User: The target is the universal stress protein from Saccharospirillum salsuginis: MGLMYTKILVPLDLNEGSFADKAVVAARDLAQQFNAELFLLTVVPGFEMPLVATYFPEQAHQAMMTDAREAVEAEAETVLKGSGVTYHCLVKEGKPVEAIQTEARRLGVDLVVMASHKRRRLERVALGAVTNKVVAQSDVPVLVIKP

The starting design is a 67-residue minibinder: PYVYVGRDEDADEAPFDADDPDSPPLALFVPRRVTLDDAERDLRRFARILLGPDFPYRVVRPGEPPQ

The two are predicted to dock like this:
């Protein structure tokens, strides 16, 4: 037996619509088989810099965080309802690659599942920028799903 | 290092993904501490679960010549 999987991190790009669904669907199927917990993570653009936080109205920042939480929770409900899989929805702010790696270490995940593909182009396939950096820097296995 | 689900050898390197002919359906990237044998074993487990037991595939290690 190879690696044992108990905690799976699923970074979501909610702008990707149906491709985000495929990563969550794949993670669901794996978690059912391995009896693992899922952590669905979306990352909101960073307001953690003190200067940026000073210029943004607090109401706009709270609205962005609320919208992101509602979106990730809706995605989880759509895909994971009735599956029996234990899952958690996480919203963090900052740079995506850094947030993904930090949360993976904090939660002690043993697998990251991501979707990546060229957006409706017929050219040579490359990983998306975030996915490419995550796979290069990850301390745990990263499973990349193509549609 | 990584492993991925490869093309059907009989298909003259034809892609598995009709929407993206060069993209493999699954790829597993692992930290350097994980051997390619372990990575391949785990990718086969993932492929059985995600693609089904009857999906025609082989696991490919980078640098293996396409035959």
């Amino acid at each position: 037996m190879g690696l044992m999987y108990t905690k799976i991190l699923v970074p979501l790009d909610l702008n990707e619509g149906s491709f985000a669904d495929k990563a969550v669907v794949a993670a669901r199927d794996l978690a059912q088989q391995f009896n693992a917990e899922l952590f669905l993570l979306t990352v909101v653009p960073g307001f953690e810099m003190p200067l940026v936080a000073t210029y943004f109205p607090e109401q706009a920042h709270q609205a962005m965080m609320t919208d992101a939480r509602e979106a990730v929770e809706a995605e989880a409900e759509t895909v994971l309802k009735g599956s029996g899989v234990t899952y958690h929805c996480l919203v963090k702010e900052g740079k995506p690659v850094e947030a993904i790696q930090t949360e993976a270490r904090r939660l002690g995940v043993d697998l990251v599942v991501m979707a990546s593909h060229k957006r409706r182009r017929l050219e040579r396939v490359a990983l998306g920028a975030v996915t490419n950096k995550v796979v290069a820097q990850s301390d745990v296995p990263v499973l990349v799903i193509k549609p | 290092p990584y492993v991925y689900v490869g093309r059907d050898e009989d298909a003259d390197e034809a892609p598995f993904d009709a929407d993206d002919p060069d993209s493999p359906p699954l790829a597993l990237f692992v930290p350097r501490r994980v051997t390619l044998d372990d990575a391949e074993r785990d990718l086969r487990r993932f492929a059985r679960i995600l693609l089904g037991p009857d999906f025609p595939y082989r696991v490919v290690r980078p640098g293996e010549p396409p035959q």

How does it sit on the target?

Expert: All structures and outcomes here are computational predictions, with no assay behind them. The binder's second strand runs alongside target strand V142 to I145, with binder P25, A27 and F29 making backbone hydrogen bonds to target K146, V144 and V142, respectively. Binder P31 and R33 meet the target loop around D139. The binder's first helix lays F46, I49 and L50 on a largely hydrophobic patch around target L30, while its D42 hydrogen-bonds to target L3 and Y5.

User: The first round is P25L, where the proline bonds through its backbone to target K146. Is it worth synthesizing for tighter binding?

Expert: Probably not; predicted binding looks unchanged. Leucine keeps the same bond, which presumably depends little on the side chain. The starting design remains the current lead.

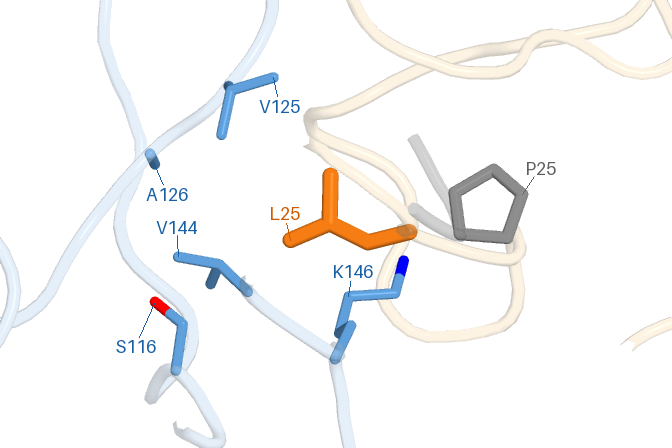
P25L near target V144 and K146, with the old side chain gray, the new one orange and target residues blue. These views use one predicted model apiece and draw its polar contacts as dashes; the text counts only contacts that most of the models share.

User: Next come A27D, F29T and D42T. A27 pairs with target V144, F29 with V142 while covering V135 and V144, and D42 bonds to L3 and Y5. How does the variant compare with the current lead?

Expert: Its predicted affinity falls far short, and no reliable pose emerges. Adding charge beside a hydrophobic strand and removing an aromatic ring could both hurt, but the three replacements cannot be judged separately.

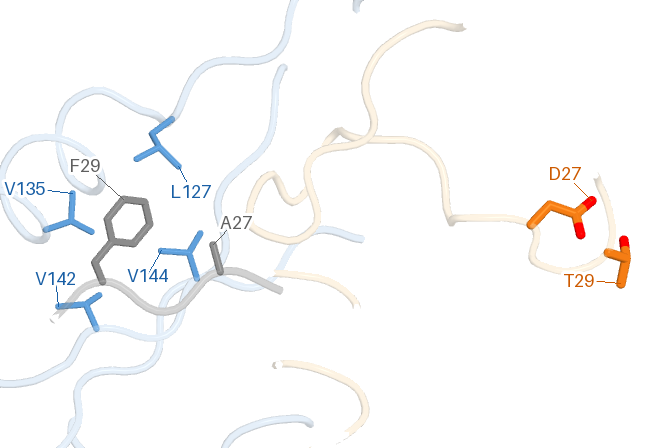
F29T and A27D laid onto the earlier design's pose, near target V135, V142 and V144.

User: Binder A14 and D20 have no steady contact, and L28 rests on target L143. With A14D, D20S and L28F, is binding tightened or loosened?

Expert: Seemingly neither, in the prediction. F28 spreads across target P141, V142 and L143, S20 grazes K146, and D14 stays clear. The ring appears to fit, though this combination brings no net gain and is dropped.

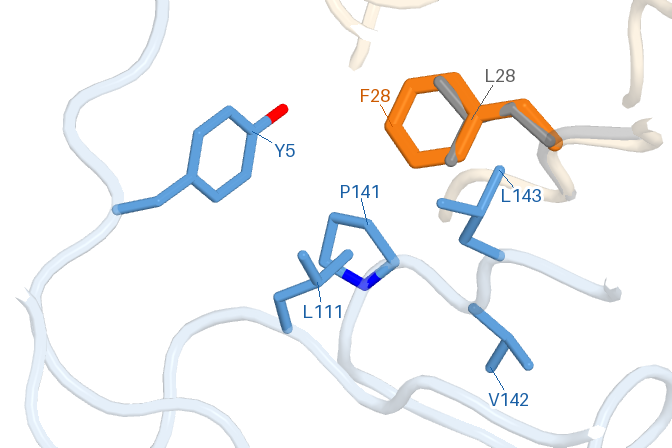
L28F beside target P141, V142 and L143.

User: Take L28I, P31W and L50Y. L28 touches target L143, P31 lies on D139 to P141, and L50 meets A26 and L30. Does this variant bind less or more avidly?

Expert: Far less avidly, as modelled. The pose shifts: I28 moves to target P141, W31 loses P141, and Y50 trades L30 for I145. Binder R33 loses its bond to target D139, though binder D8 and A11 reach target A136 and V135. The larger rings may not fit the original seating.

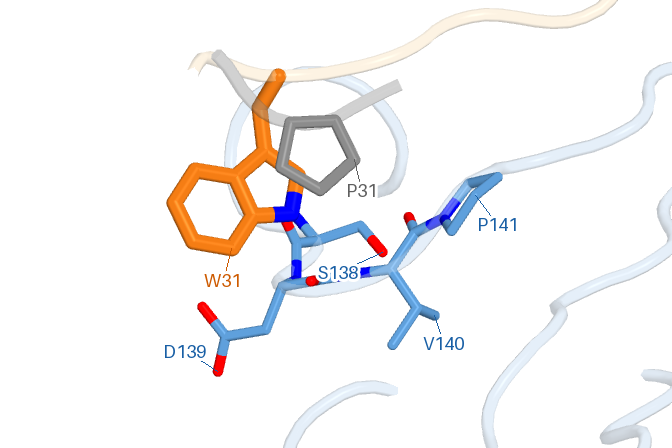
P31W beside target D139, V140 and P141.

User: Binder F46 nestles among target Y5, L30, F34, L111 and L143. How does F46I alter recognition?

Expert: Predicted recognition is essentially unchanged. Isoleucine retains only target L30 and L143, suggesting that a smaller hydrophobic group covering the middle of this patch is enough. The current lead keeps F46.

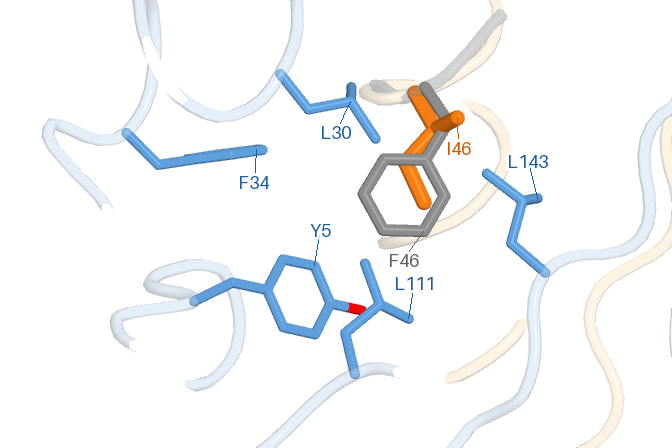
F46I amid target Y5, L30, F34, L111 and L143.

User: Binder A27 pairs with the backbone of target V144. Is A27G worth making?

Expert: Yes, likely worth it: binding is predicted to improve, and this becomes the current lead. Glycine keeps the backbone bond. Elsewhere, binder D8 and A11 settle on target A136 and V135, and binder D12 hydrogen-bonds to target N132. Losing the methyl group might let that loop approach, but the contacts at position 27 itself do not explain the gain.

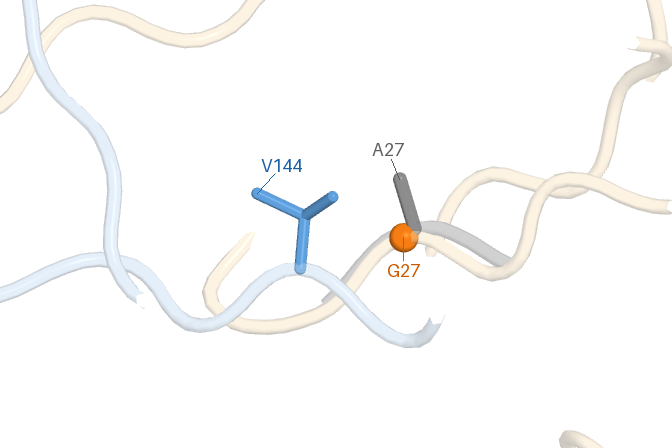
A27G next to target V144.

User: Binder P24 only brushes target K146. How does P24D compare with the current lead?

Expert: It falls short in predicted affinity. Aspartate still just brushes K146, and binder F29 gains target L127. However, binder D20 and S23 lose their backbone bonds to target K146, and binder A18 leaves target P147. Another negative charge may unsettle this already acidic loop.

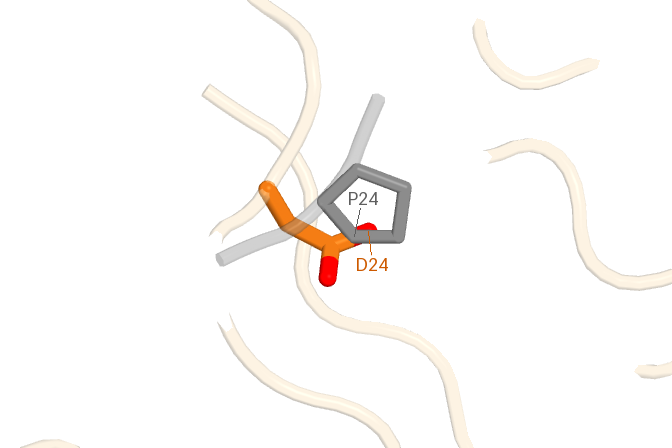
P24D, with no target residue close enough to be drawn.

User: Now D17E, G27A and L36F. D17 grazes target K118 and K146, G27 pairs with V144, and L36 has no steady contact. Is binding tightened or loosened?

Expert: Neither, by the look of the prediction, so the current lead stands. E17 reaches target A126, A27 keeps the pairing, and F36 remains off the interface. Binder F16 gains target S116, while binder S23 loses its bond to target K146. New contacts may offset the return to alanine, so glycine does not appear indispensable.

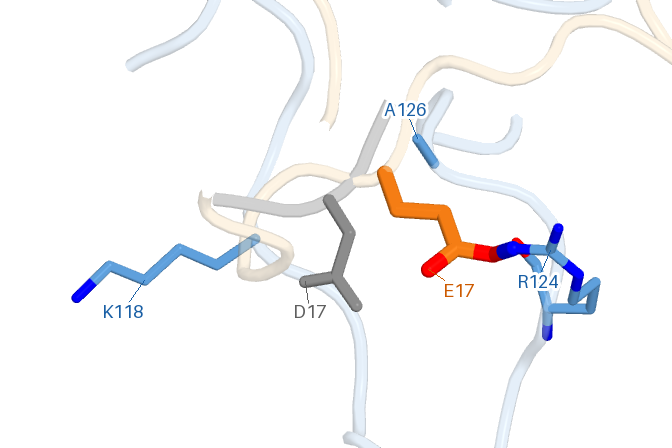
D17E near target K118, R124 and A126.

User: What about G27I, P31R and F46G? G27 pairs with target V144, P31 covers D139 to P141, and F46 sits in the patch around L30. Less or more avid?

Expert: Far less avid by prediction, with no dependable pose. Glycine at 46 would strip away hydrophobic cover and weaken the helix, while isoleucine and arginine could crowd their sites. Any of them might be responsible.

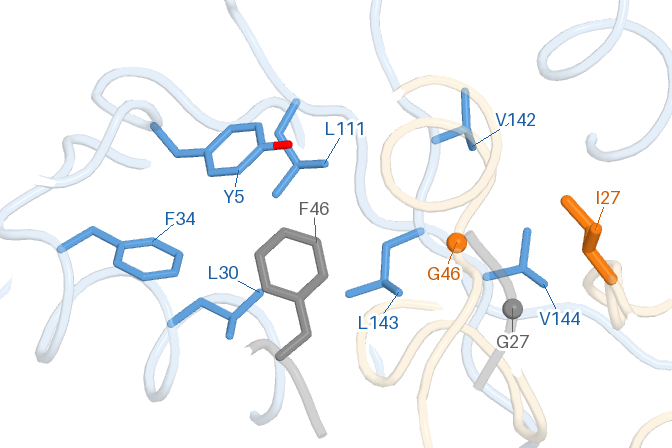
F46G and G27I laid onto the earlier design's pose, near target L30, F34, L143 and V144.

User: Binder L28 touches target L143, F29 pairs with V142 and covers V135 and V144, and L50 meets A26 and L30. How do L28A, F29G and L50R alter recognition?

Expert: Predicted recognition worsens greatly, and the binder finds no convincing placement. Together, these replacements remove hydrophobic bulk from both faces of the strand and bring a charge to a nonpolar patch, which probably leaves too little to anchor it.

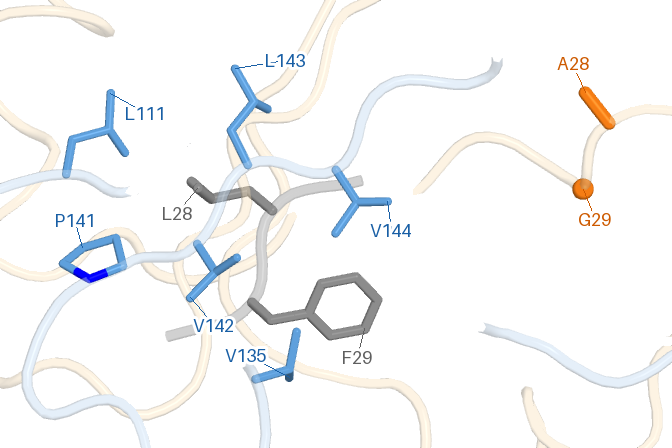
F29G and L28A laid onto the earlier design's pose, near target V135, L143 and V144.

User: Binder D17 lightly touches target K118 and K146. Is D17N worth synthesizing?

Expert: Probably not; computed binding is about the same. Asparagine skims target A126 and K146, so the negative charge seems to matter little despite the nearby lysines.

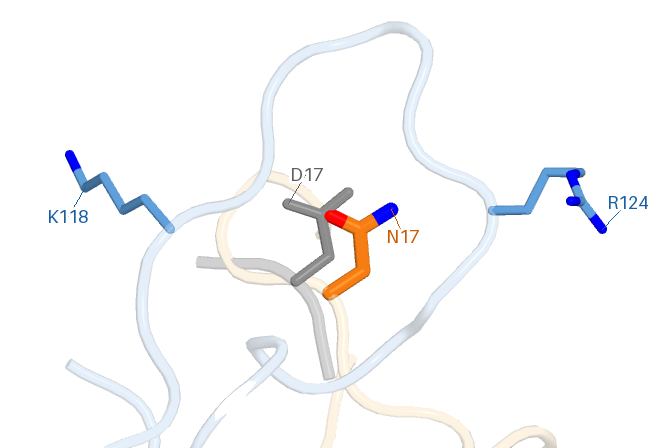
D17N near target K118 and R124.

User: The next round combines F16Y, L26Y and D42E. F16 lies on target L127 and V144, L26 skims L143 to I145, and D42 bonds to Y5. How does it compare?

Expert: It is predicted to bind more weakly than the current lead. Y16 moves to target V125 and K146, Y26 rests on I145, and E42 keeps Y5 and adds L3. Binder R45 also bonds to target L3, and binder F29 gains target L127. The added hydroxyl may draw residue 16 off its hydrophobic seat, but the contacts single out no cause.

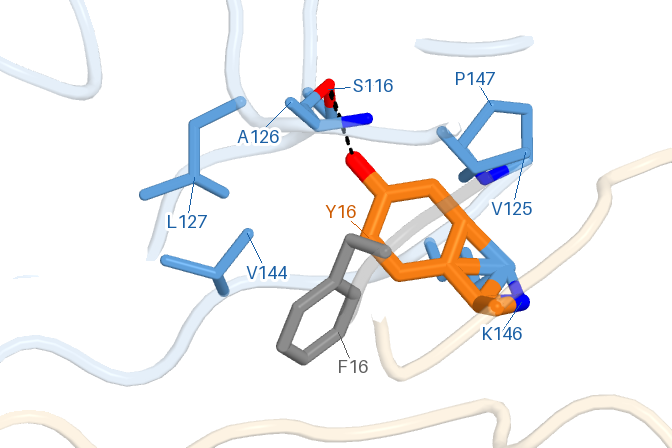
F16Y near target V125, L127, V144 and K146.

User: Binder D8 touches target A136, A18 touches P147, and L28 touches L143. With D8N, A18P and L28F, is binding tightened or loosened?

Expert: Tightened, according to the prediction, and all three carry forward into the current lead. N8 hydrogen-bonds to the backbone of target V135, P18 lies against L127, and F28 spans P141 to L143. Binder F16 gains target K146, while binder F46 loses target L111. An amide can donate a bond to backbone oxygen, and proline may stiffen the loop. L28F also appeared in a neutral round, so the credit belongs to the combination.

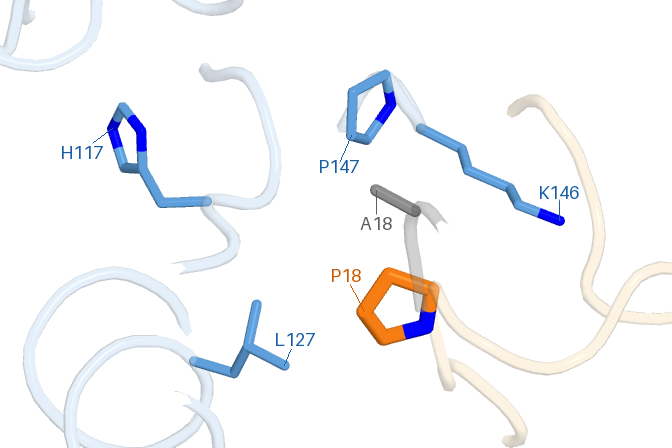
A18P near target L127, K146 and P147.

User: Binder P24 still makes only glancing contact with target K146. Does P24A bind less or more avidly?

Expert: About equally avidly, as computed, so proline stays. Alanine makes the same light contact, although binder P18 leaves target L127 and binder S23 loses its bond to target K146. The earlier trouble with aspartate therefore seems to involve more than losing proline.

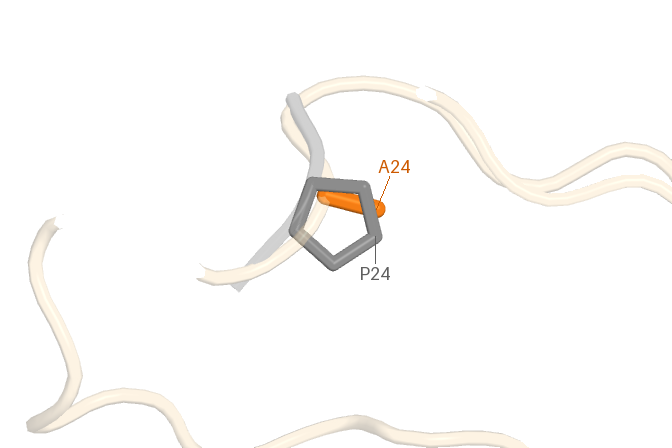
P24A, with no target residue near enough to be shown.

User: Binder D12 now grazes target N132, R45 lies on M1 and F34, and L50 on A26 and L30. How do D12A, R45Q and L50P alter recognition?

Expert: Recognition is predicted to worsen. A12 has no steady contact, Q45 only skims target Q33 and F34, and P50 hardly reaches A26. Binder I49 loses target F34, and binder P18 loses target L127. Shorter side chains and a helix-disrupting proline plausibly loosen the helix's hold.

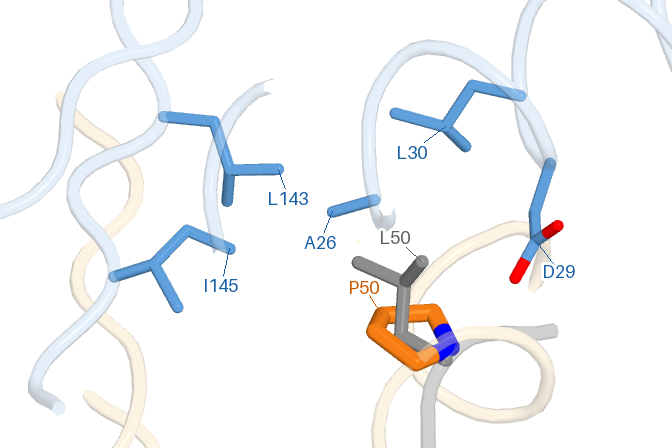
L50P near target A26, D29 and L30.

User: Consider P25E, L26W and F28A. P25 bonds to target K146, L26 skims L143 to I145, and F28 covers P141 to L143. Is this worth making?

Expert: No, it is predicted to bind far worse. E25 keeps the backbone bond and W26 lies on target L143 and I145, but A28 scarcely reaches V142 and L143. Binder P18 swaps target L127 for K118, while binder R45 and F46 gain target L3 and L111. Lost bulk at 28 is a plausible cause, though it is not tested alone.

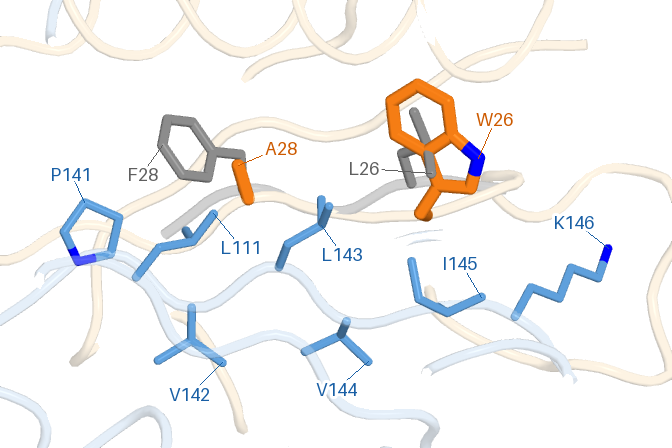
F28A and L26W along target P141 to K146.

User: Binder S23 makes a backbone hydrogen bond to target K146. How does S23A compare with the current lead?

Expert: It matches closely in predicted affinity and is not adopted. Alanine rests against target K146 instead of bonding to it, and binder F16 loses its K146 contact. That bond appears dispensable.

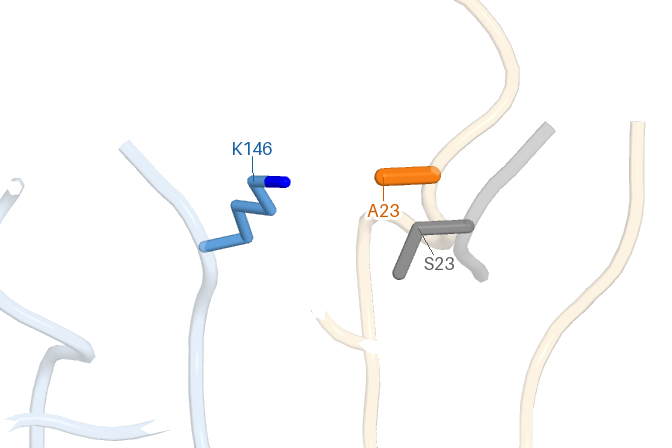
S23A beside target K146.

User: Which design comes out best overall?

Expert: The one carrying D8N, A18P, A27G and L28F, predicted to bind far better than the start, with a confidently modelled interface: PYVYVGRNEDADEAPFDPDDPDSPPLGFFVPRRVTLDDAERDLRRFARILLGPDFPYRVVRPGEPPQ

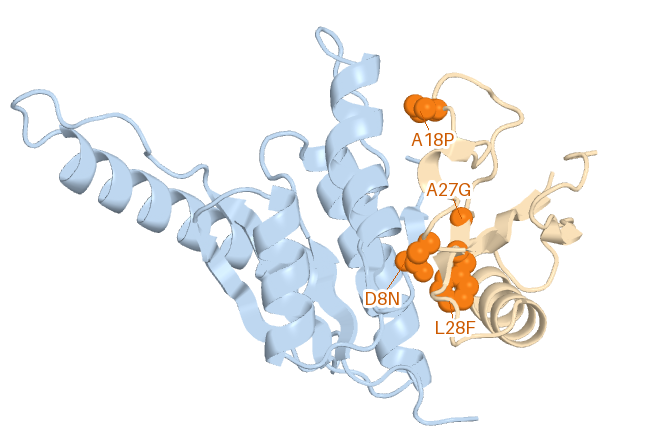
The whole final complex, with the target pale blue, the binder pale orange and side chains that differ from the start as orange spheres.

User: What does this target want from a binder?

Expert: The predictions favor a strand whose positions 25, 27 and 29 pair with the backbone of target K146, V144 and V142. They favor a tiny residue at 27, preferably glycine, leucine or phenylalanine at 28 over target L143, and phenylalanine at 29 against target V135 and V144. Binder P31 and R33 hold the neighboring target loop.

On the binder helix, they favor hydrophobic residues at 46, 49 and 50 over target L30 and its surroundings, with phenylalanine or isoleucine serving at 46 and D42 bonding to target Y5. Binder N8, F16 and P18 extend the interface toward target V135, V144 and L127, though none is tested alone.

The predictions disfavor aspartate at 24. They also disfavor combinations that shrink 28 or 29, put glycine at 46, enlarge 31, place charge or bulk at 27, or swap L50 for tyrosine, arginine or proline, although blame within those combinations remains uncertain.